User: The target is the Asp23/Gls24 family envelope stress response protein from Acetobacterium.

Target sequence: MKTEMKNNQSPDINDEMIASIVSLAATGVNGVERISLRITDEIMDKLLLASSIKGVKIVRNPEGLIIWVYIITEPGVDIIKVSEAVQKKVKVAVESMTGFQVSMVNVRIEGSGI

Starting antibody Fv: VH: QVQLVQSGAEVKKPGSSVKVSCKASGGSISRFAVSWVRQAPGQGLEWMGWIFTGLRFTNYAQKFQGRVIITADESSNTAYMELNSLKSEDTAVYYCAKTGSFGYDSDDFEYNNGLDIWGQGTMVTVSS VL: DIVLTQTPLSLPVSLGDQASISCRSSQSLLGVGGNTYLHWYLQKPGQSPKLLIYKVSNRASGVPDRFSGSGSGTDFTLKISRVEAEDLGVYFCSQFSFLGGFTFGAGTKLELK

Folding the sequences together gives this model.
Amino acid sequence: MKTEMKNNQSPDINDEMIASIVSLAATGVNGVERISLRITDEIMDKLLLASSIKGVKIVRNPEGLIIWVYIITEPGVDIIKVSEAVQKKVKVAVESMTGFQVSMVNVRIEGSGI
Amino acid sequence: QVQLVQSGAEVKKPGSSVKVSCKASGGSISRFAVSWVRQAPGQGLEWMGWIFTGLRFTNYAQKFQGRVIITADESSNTAYMELNSLKSEDTAVYYCAKTGSFGYDSDDFEYNNGLDIWGQGTMVTVSS
Amino acid sequence: DIVLTQTPLSLPVSLGDQASISCRSSQSLLGVGGNTYLHWYLQKPGQSPKLLIYKVSNRASGVPDRFSGSGSGTDFTLKISRVEAEDLGVYFCSQFSFLGGFTFGAGTKLELK
Repeated sequence: MKTEMKNNQSPDINDEMIASIVSLAATGVNGVERISLRITDEIMDKLLLASSIKGVKIVRNPEGLIIWVYIITEPGVDIIKVSEAVQKKVKVAVESMTGFQVSMVNVRIEGSGI
Repeated sequence: QVQLVQSGAEVKKPGSSVKVSCKASGGSISRFAVSWVRQAPGQGLEWMGWIFTGLRFTNYAQKFQGRVIITADESSNTAYMELNSLKSEDTAVYYCAKTGSFGYDSDDFEYNNGLDIWGQGTMVTVSS
Repeated sequence: DIVLTQTPLSLPVSLGDQASISCRSSQSLLGVGGNTYLHWYLQKPGQSPKLLIYKVSNRASGVPDRFSGSGSGTDFTLKISRVEAEDLGVYFCSQFSFLGGFTFGAGTKLELK
């Protein structure tokens, strides 16, 4: 039968949407100044539509999503506490919004202020 | 804390349109979703759709597809719901409500998917 | 589409009674990671609805501990250990999915005998 039998199934949430959720969650943690722009993010900013990567890498495994998020912290923060808070918030946000299990959140600190 | 304030009551004729506004304060609408929920007199709650501008995402309940348009203006921190081709059965109180927020307007790490803050409601009466 | 069925639709009580309201889903609400997006609201007369319980058992800010939620899969319960006058009104259960949005039960009116 044509596509009519599949009309009611939602498509999978794509990595661009997941990356946006990750970015919103991470930037909501006290002590995070911003998402770090990486080389690919700078290139994607030039293309306008690809800015949704926003310093986030997502790998899909059978055990769940593995997420890397790259952040710039505010000066003087406890980096371990900020990183743990980002891990928790990203995991909860992605799992609650998408229904995908998150097996690991890797936080990379690319810099901090003075 | 976020507050949502809606535009005033409206009386409309069948076949016309209504556009209800929902202004947020105490937090940016880019960090949470705004839903629209209506309640006809003496009836239950009926979800119409939502917008999450931070995710560039809008979704409508199937019943309202083609008649409802939900938009937002981030510069005025205001969401809008427009309902077209009004009928008498569209007479209801229309609420805007937000989901829990990502980030700085909540210290809770657990994401709250419920509609935690509601506007005061806007009565829309459709009569000839 | 998910249908939420609340029972009872009307629950007459005396102040100080224990009250129990049921919400049954037409299909399991269990999500990946064990999360269940089943919420409860109270609408007092003349007021907007107010979030009471989110994700089955979590009390929203300012909600007294006499309110508790429980359940899993398709069967969920809201309990009030000692009903107070301020608890009167209509209780709604709802479910959430990101792509499907919200669905509400028909409501349970908690009212004095």

Reply: Every structure and outcome here is a computed prediction, with nothing measured in an assay.

User: Numbering is sequential along each chain, with H: for heavy, L: for light and no prefix for the target. Take F to V at position H:52, F to I at H:102 and Y to I at H:104. H:F52 packs against L24 and M97, H:F102 against those plus A25 and A93, and H:Y104 grazes G28. Is predicted binding weaker?

Reply: Yes, far weaker. No reliable pose emerges, so the new contacts are unknown. Shrinking these aromatics together may leave the hydrophobic surface poorly covered.

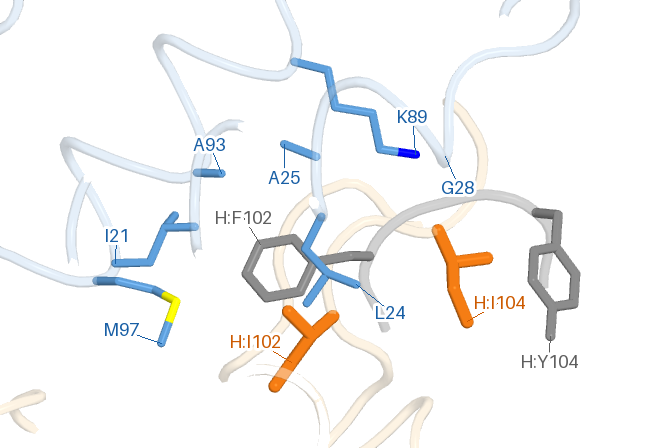
F to I at H:102 and Y to I at H:104 near L24, G28 and M97, with old side chains gray, new ones orange and target residues blue. Throughout, dashed lines are the polar contacts of just the one model drawn; a bond that most other predictions lack is treated as absent in the text.

User: H:S30 brushes L24, and H:Y104 brushes G28. Does S to R at position H:30 with Y to R at H:104 compromise binding?

Reply: No, it's a predicted improvement, and this variant becomes the parent sequence. H:R30 still brushes L24, while H:R104 lightly touches G28, N30 and K89. The pose shifts, bringing H:E110 against V92 and L:V32 against E95, which may matter more than either arginine's own contacts.

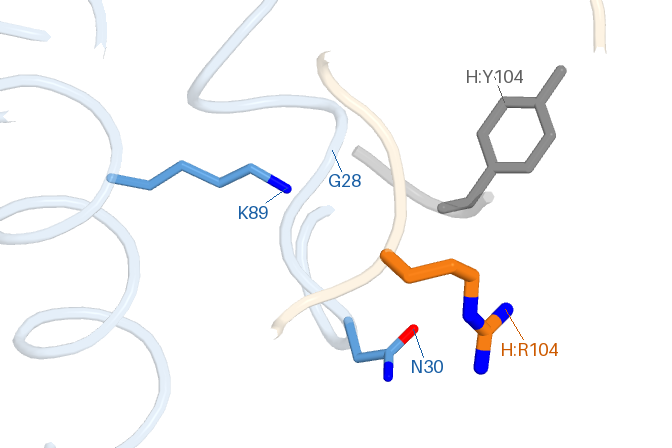
Y to R at H:104, with G28, N30 and K89.

User: Rate F to G at position H:102, R to E at H:104 and Y to S at H:111. H:F102 lies against I21, L24, A25, A93 and M97, H:R104 grazes G28, N30 and K89, and H:Y111 touches M97.

Reply: The set hurts badly in the prediction. H:S111 keeps M97, but H:G102 and H:E104 hold no steady contact. The binder shifts and H:F109 moves onto L24, A25 and A93, apparently a poor substitute for the missing ring.

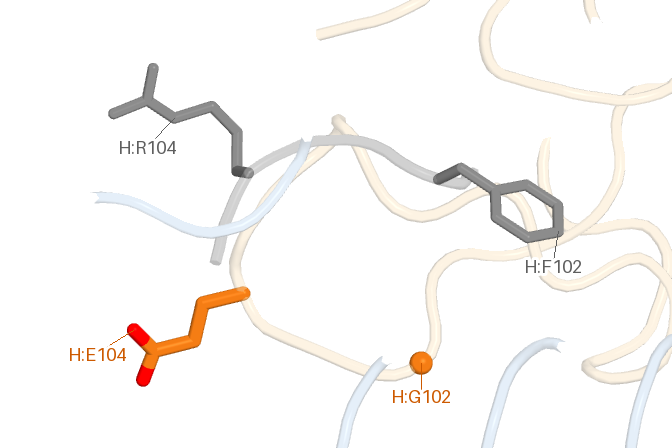
F to G at H:102 and R to E at H:104, with the old binder overlaid on the new pose and no target residue close enough to draw.

User: H:G54 barely reaches L24, and H:D105 barely reaches N30. Is G to L at position H:54 with D to A at H:105 an upgrade or a downgrade?

Reply: A large predicted downgrade, with no dependable pose. Glycine may allow a turn that leucine strains, though the mutations can't be separated.

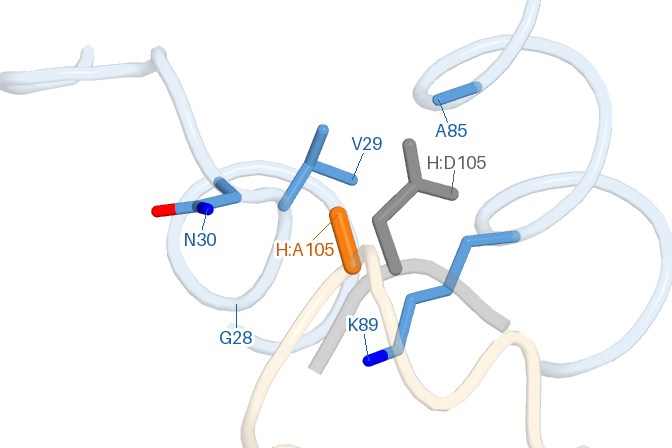
D to A at H:105, near G28, N30 and K89.

User: Next come R to K at position H:30, F to S at H:102 and E to L at H:110. H:R30 grazes L24, H:F102 covers the patch around L24 and M97, and H:E110 meets V92 and S96. Is this a weaker binder?

Reply: Yes, it's predicted to be much weaker. In a shifted pose, H:K30 still grazes L24, H:L110 keeps only V92, and H:S102 loses contact. Serine is probably too small and polar for that patch.

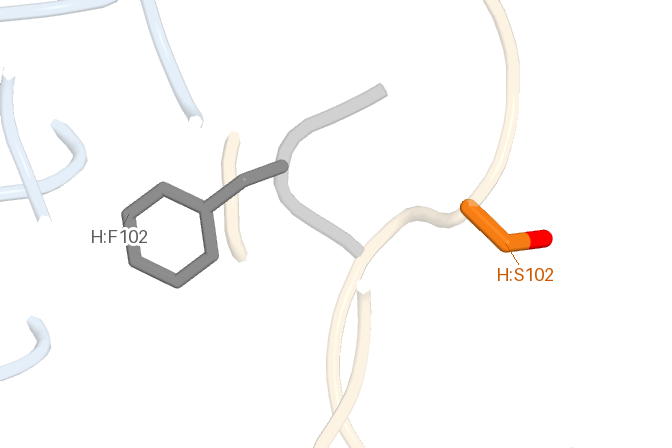
F to S at H:102, with the old binder overlaid on the new pose and no target residue within drawing range.

User: What about G to I at position H:54, Y to L at H:111 and Y to R at L:37? The old residues brush L24, pack on M97 and pack on S96, respectively. Is binding compromised?

Reply: Yes, severely, the prediction says. H:I54 packs against L24 and L:R37 hydrogen-bonds to the S96 backbone, but H:L111 disengages. The pose moves, and both H:R31 and H:F52 lose their hold on L24. Bulk at H:54 may displace these neighbors.

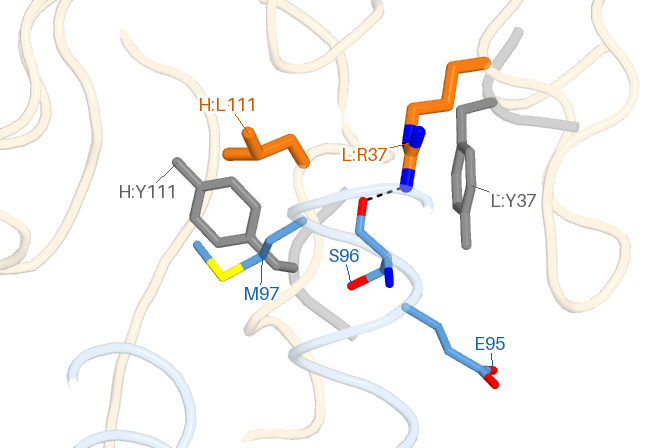
Y to R at L:37 and Y to L at H:111, with E95, S96 and M97.

User: H:L55 rests on M17, S20, I21 and L24, and L:F98 on I13, M17 and M97. Do L to N at position H:55 and F to L at L:98 help or hurt?

Reply: They hurt predicted binding greatly. H:N55 keeps only S20, with a hydrogen bond, and L:L98 trades I13 for I21. As the pose shifts, H:F52 and H:F102 both leave M97, so lost hydrophobic packing is a plausible cause.

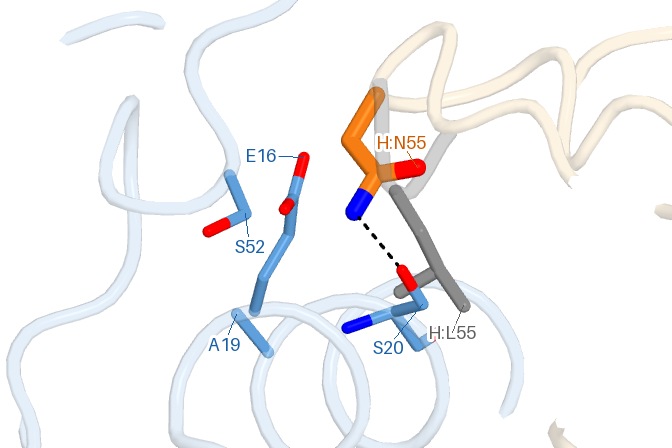
L to N at H:55 near E16, A19 and S20, with the old binder overlaid on the new pose.

User: L:G31 has no steady contact, while L:V32 touches E95, G99 and Q101. Is G to T at position L:31 with V to P at L:32 an upgrade or a downgrade?

Reply: A predicted upgrade, and the new parent sequence. L:T31 packs against G99, and L:P32 skims G99 and Q101. Elsewhere, H:W50 gains M97, H:R31 packs on L24, and H:N113 hydrogen-bonds to the S96 backbone. A stiffer light-chain loop may seat the whole binder better.

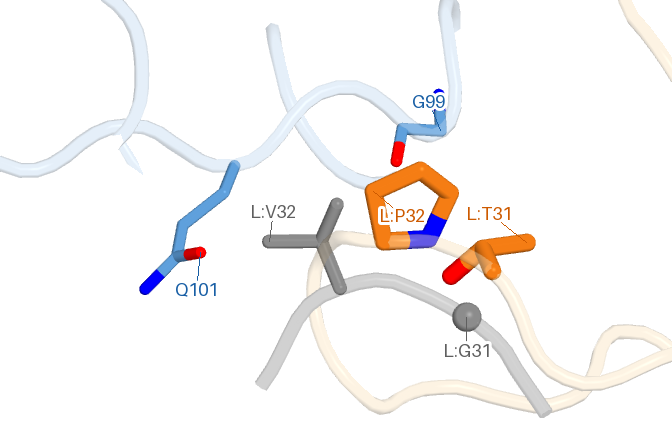
V to P at L:32 and G to T at L:31 beside G99 and Q101, with the old binder overlaid on the new pose.

User: L:L99 lies along P11, D12 and I13, and L:G100 has no stable contact. Do L to I at position L:99 and G to M at L:100 weaken binding?

Reply: Yes, predicted binding is weaker. L:I99 only grazes N8, P11 and I13, and L:M100 finds no partner. Leucine's shape probably fits this target loop better.

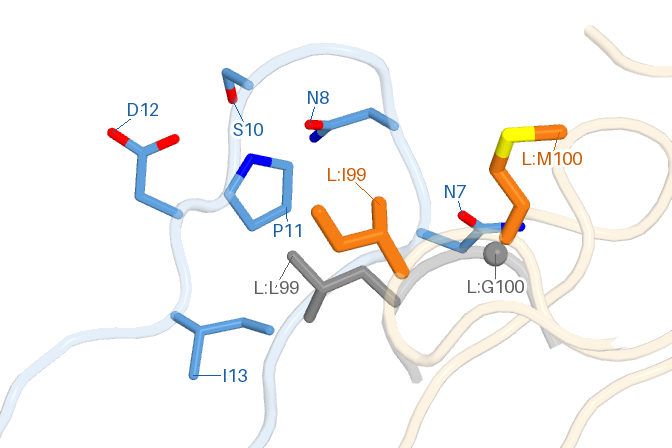
L to I at L:99 and G to M at L:100, near P11, D12 and I13.

User: H:F102 now covers L24, A93 and M97, and L:T31 touches G99. Does F to I at position H:102 with T to K at L:31 compromise binding?

Reply: No, it roughly matches the parent sequence in the prediction, and isn't kept. H:I102 holds the same partners plus A25, and L:K31 retains G99. This suggests H:102 needs hydrophobic bulk but not necessarily a ring.

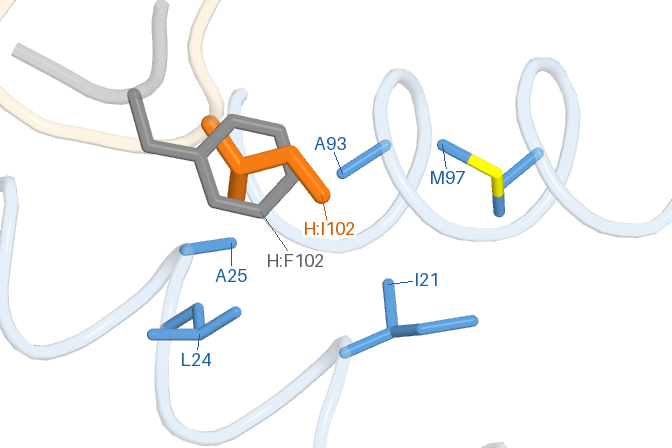
F to I at H:102, with L24, A25, A93 and M97.

User: Rate G to R at position H:103, D to N at H:105 and P to S at L:32. H:G103 bonds to K89 through its backbone, H:D105 has no steady contact, and L:P32 skims G99 and Q101.

Reply: The computed effect is very harmful. H:N105 meets N30 and L:S32 bonds to the G99 backbone, but H:R103 merely brushes G28 and K89, and H:N113 loses its S96 bond. Arginine may crowd or repel K89.

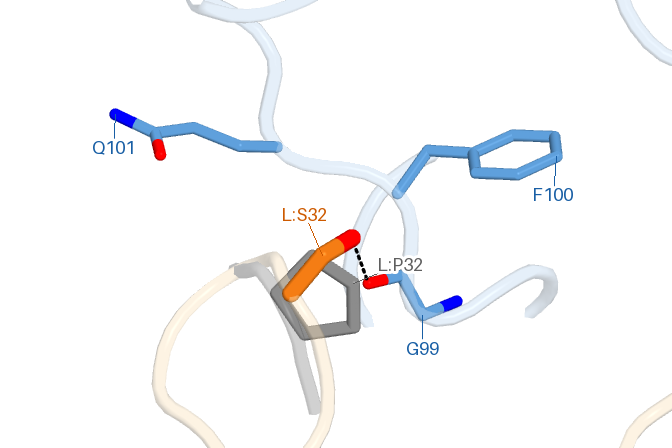
P to S at L:32, with G99, F100 and Q101.

User: Consider R to P at position H:31, R to L at H:104 and F to P at H:109. H:R31 packs on L24 and bonds to its backbone, H:R104 now bonds to the V32 backbone and forms a salt bridge with E74, and H:F109 lies on K89. Upgrade or downgrade?

Reply: A predicted downgrade. H:P31 loses contact and H:P109 moves to K88. In the shifted pose, H:L104 occupies L24, A25, A93 and M97, while H:F102 leaves L24. The new packing seemingly doesn't repay the lost polar bonds.

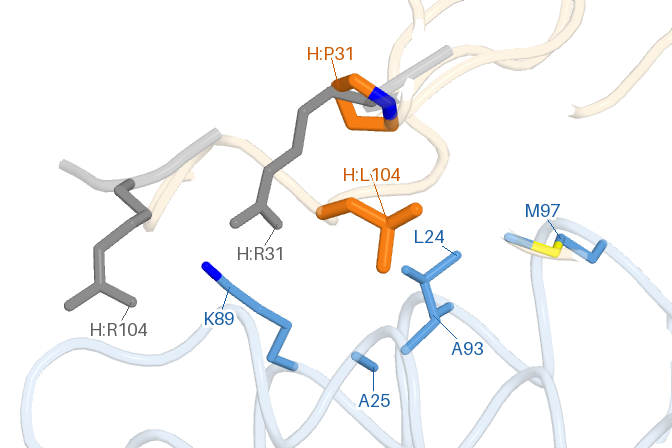
R to L at H:104 and R to P at H:31 near L24, A93 and M97, with the old binder overlaid on the new pose.

User: H:L55 covers M17, S20, I21 and L24, while L:Y37 packs on S96 and bonds to the E95 and S96 backbones. Do L to H at position H:55 and Y to P at L:37 weaken binding?

Reply: No, predicted binding is about equivalent, and the parent sequence stays. H:H55 keeps only S20 and L:P37 disengages. Neighbors may compensate, as H:F52 moves from M97 to I21 and L:K55 bonds to S96.

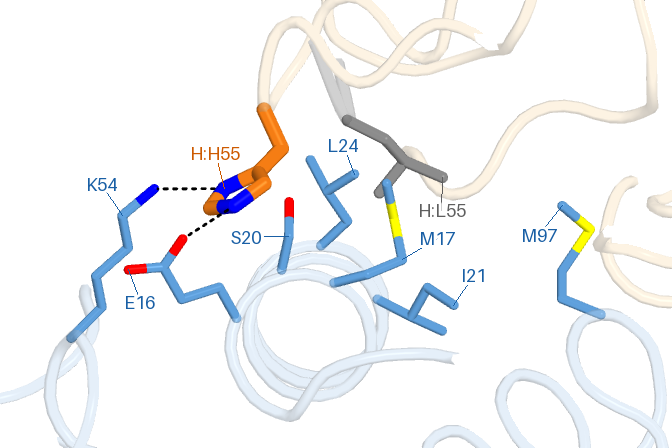
L to H at H:55, with M17, S20, I21 and L24.

User: Take R to Y at position H:104, Y to F at H:111 and N to T at H:112. H:R104 holds V32 and E74, H:Y111 packs against S96 and M97, and H:N112 has no steady partner. Is binding compromised?

Reply: No, the prediction is about level, so nothing is carried forward. H:Y104 packs and bonds backbone to backbone with G28, H:F111 adds A93, and H:T112 grazes S96. These may offset the lost salt bridge.

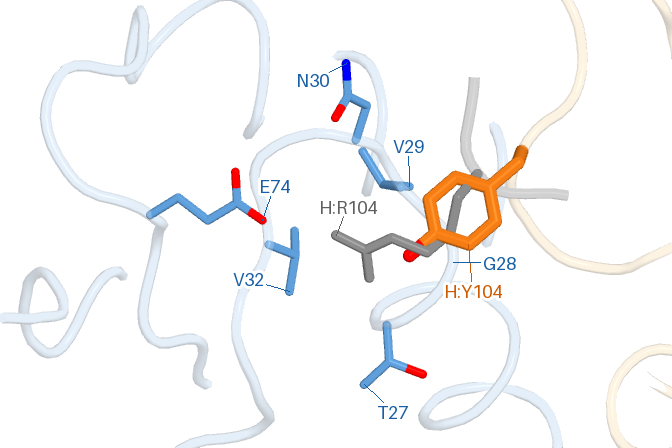
R to Y at H:104, with G28, V32 and E74.

User: H:D108 makes no steady contact, and L:L99 spans P11, D12 and I13. How do you rate D to P at position H:108 with L to M at L:99?

Reply: It hurts predicted binding. H:P108 stays off the target, L:M99 retains only I13, and L:Y37 loses its S96 backbone bond. Thinner packing at L:99 may again contribute.

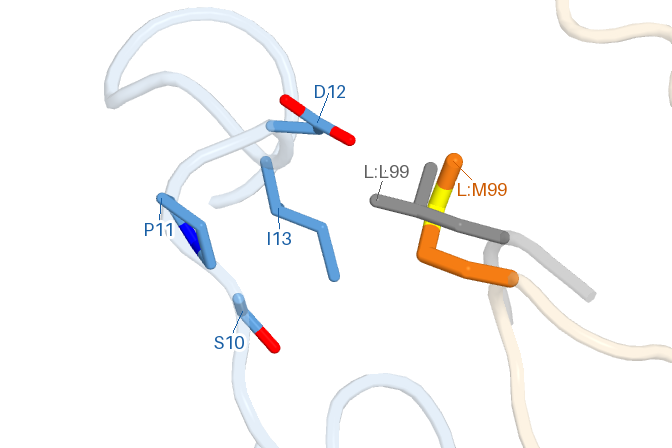
L to M at L:99, with P11, D12 and I13.

User: Is R to K at position H:104 with D to N at H:108 an upgrade or a downgrade? H:R104 engages V32 and E74, and H:D108 nothing steadily.

Reply: A downgrade, as modelled. H:K104 only brushes T27, G28, N30 and V32, H:N108 remains unengaged, and L:Y37 loses its backbone bonds. Positive charge alone apparently doesn't reproduce arginine's bonding, though H:108 may also shape the loop.

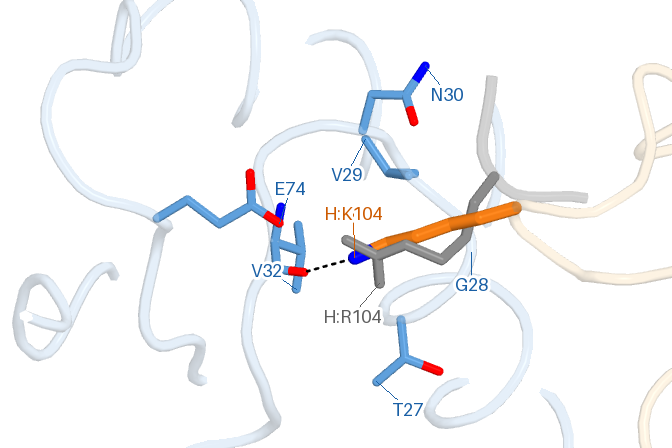
R to K at H:104, with G28, N30, V32 and E74.

User: H:F102 packs against L24, A93 and M97, while H:N112 and H:G114 lack steady contacts. Do F to L at position H:102, N to T at H:112 and G to A at H:114 make a weaker binder?

Reply: Not weaker; it's predicted to be stronger, and becomes the parent sequence. H:L102 keeps L24 and bonds to K89 through its backbone, H:T112 hydrogen-bonds to S96, and H:A114 stays off the target. The new bonds may outweigh the reduced packing, but no mutation is isolated.

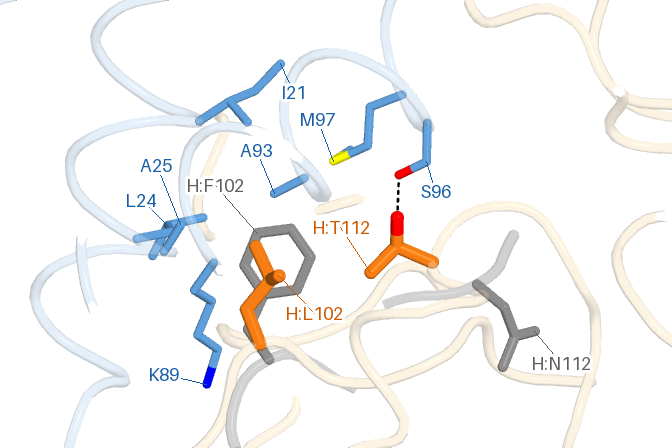
F to L at H:102 and N to T at H:112, with L24, K89 and S96.

User: Which design is best overall, and what does this target want?

Reply: That last variant, predicted to bind far better than the start, with a confidently modelled interface. It carries the new residues H:R30, H:L102, H:R104, H:T112, H:A114, L:T31 and L:P32.

Final sequence: VH: QVQLVQSGAEVKKPGSSVKVSCKASGGSIRRFAVSWVRQAPGQGLEWMGWIFTGLRFTNYAQKFQGRVIITADESSNTAYMELNSLKSEDTAVYYCAKTGSLGRDSDDFEYTNALDIWGQGTMVTVSS VL: DIVLTQTPLSLPVSLGDQASISCRSSQSLLTPGGNTYLHWYLQKPGQSPKLLIYKVSNRASGVPDRFSGSGSGTDFTLKISRVEAEDLGVYFCSQFSFLGGFTFGAGTKLELK

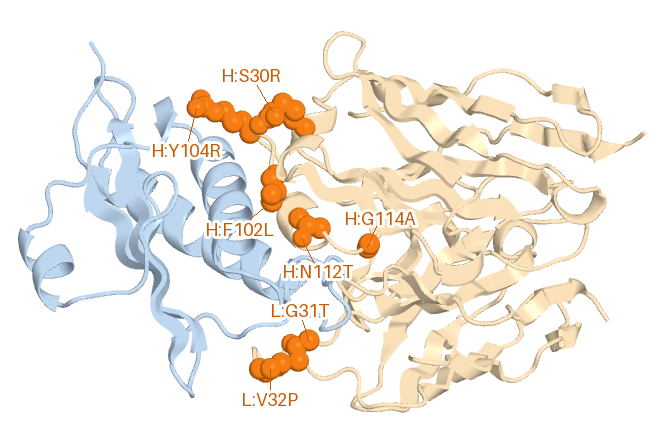
The final complex, with the target pale blue, the binder pale orange and side chains changed from the start as orange spheres.

The predictions favor hydrophobic cover over the helical residues M17, I21, L24 and M97, supplied by H:F52, H:L55, H:F57, L:F98 and leucine, isoleucine or phenylalanine at H:102. L:L99 extends it to P11 and I13, and H:F109 to K89 and V92.

Around that core, they favor hydrogen bonds from H:R31 to L24 and T27, from the H:102 and H:103 backbones to K89, and from H:T112, H:N113 and L:Y37 to S96. H:R104 reaches V32 and E74, and L:T31 rests on G99. Some contacts look replaceable, since variants lacking H:L55, L:Y37 or H:R104 can hold level.

They disfavor glycine or serine at H:102, bulk at H:54 or H:103, nonaromatic residues at H:111, and replacing H:D105, H:D108 or L:L99. Because the mutations always come in groups, each of these preferences is an inference.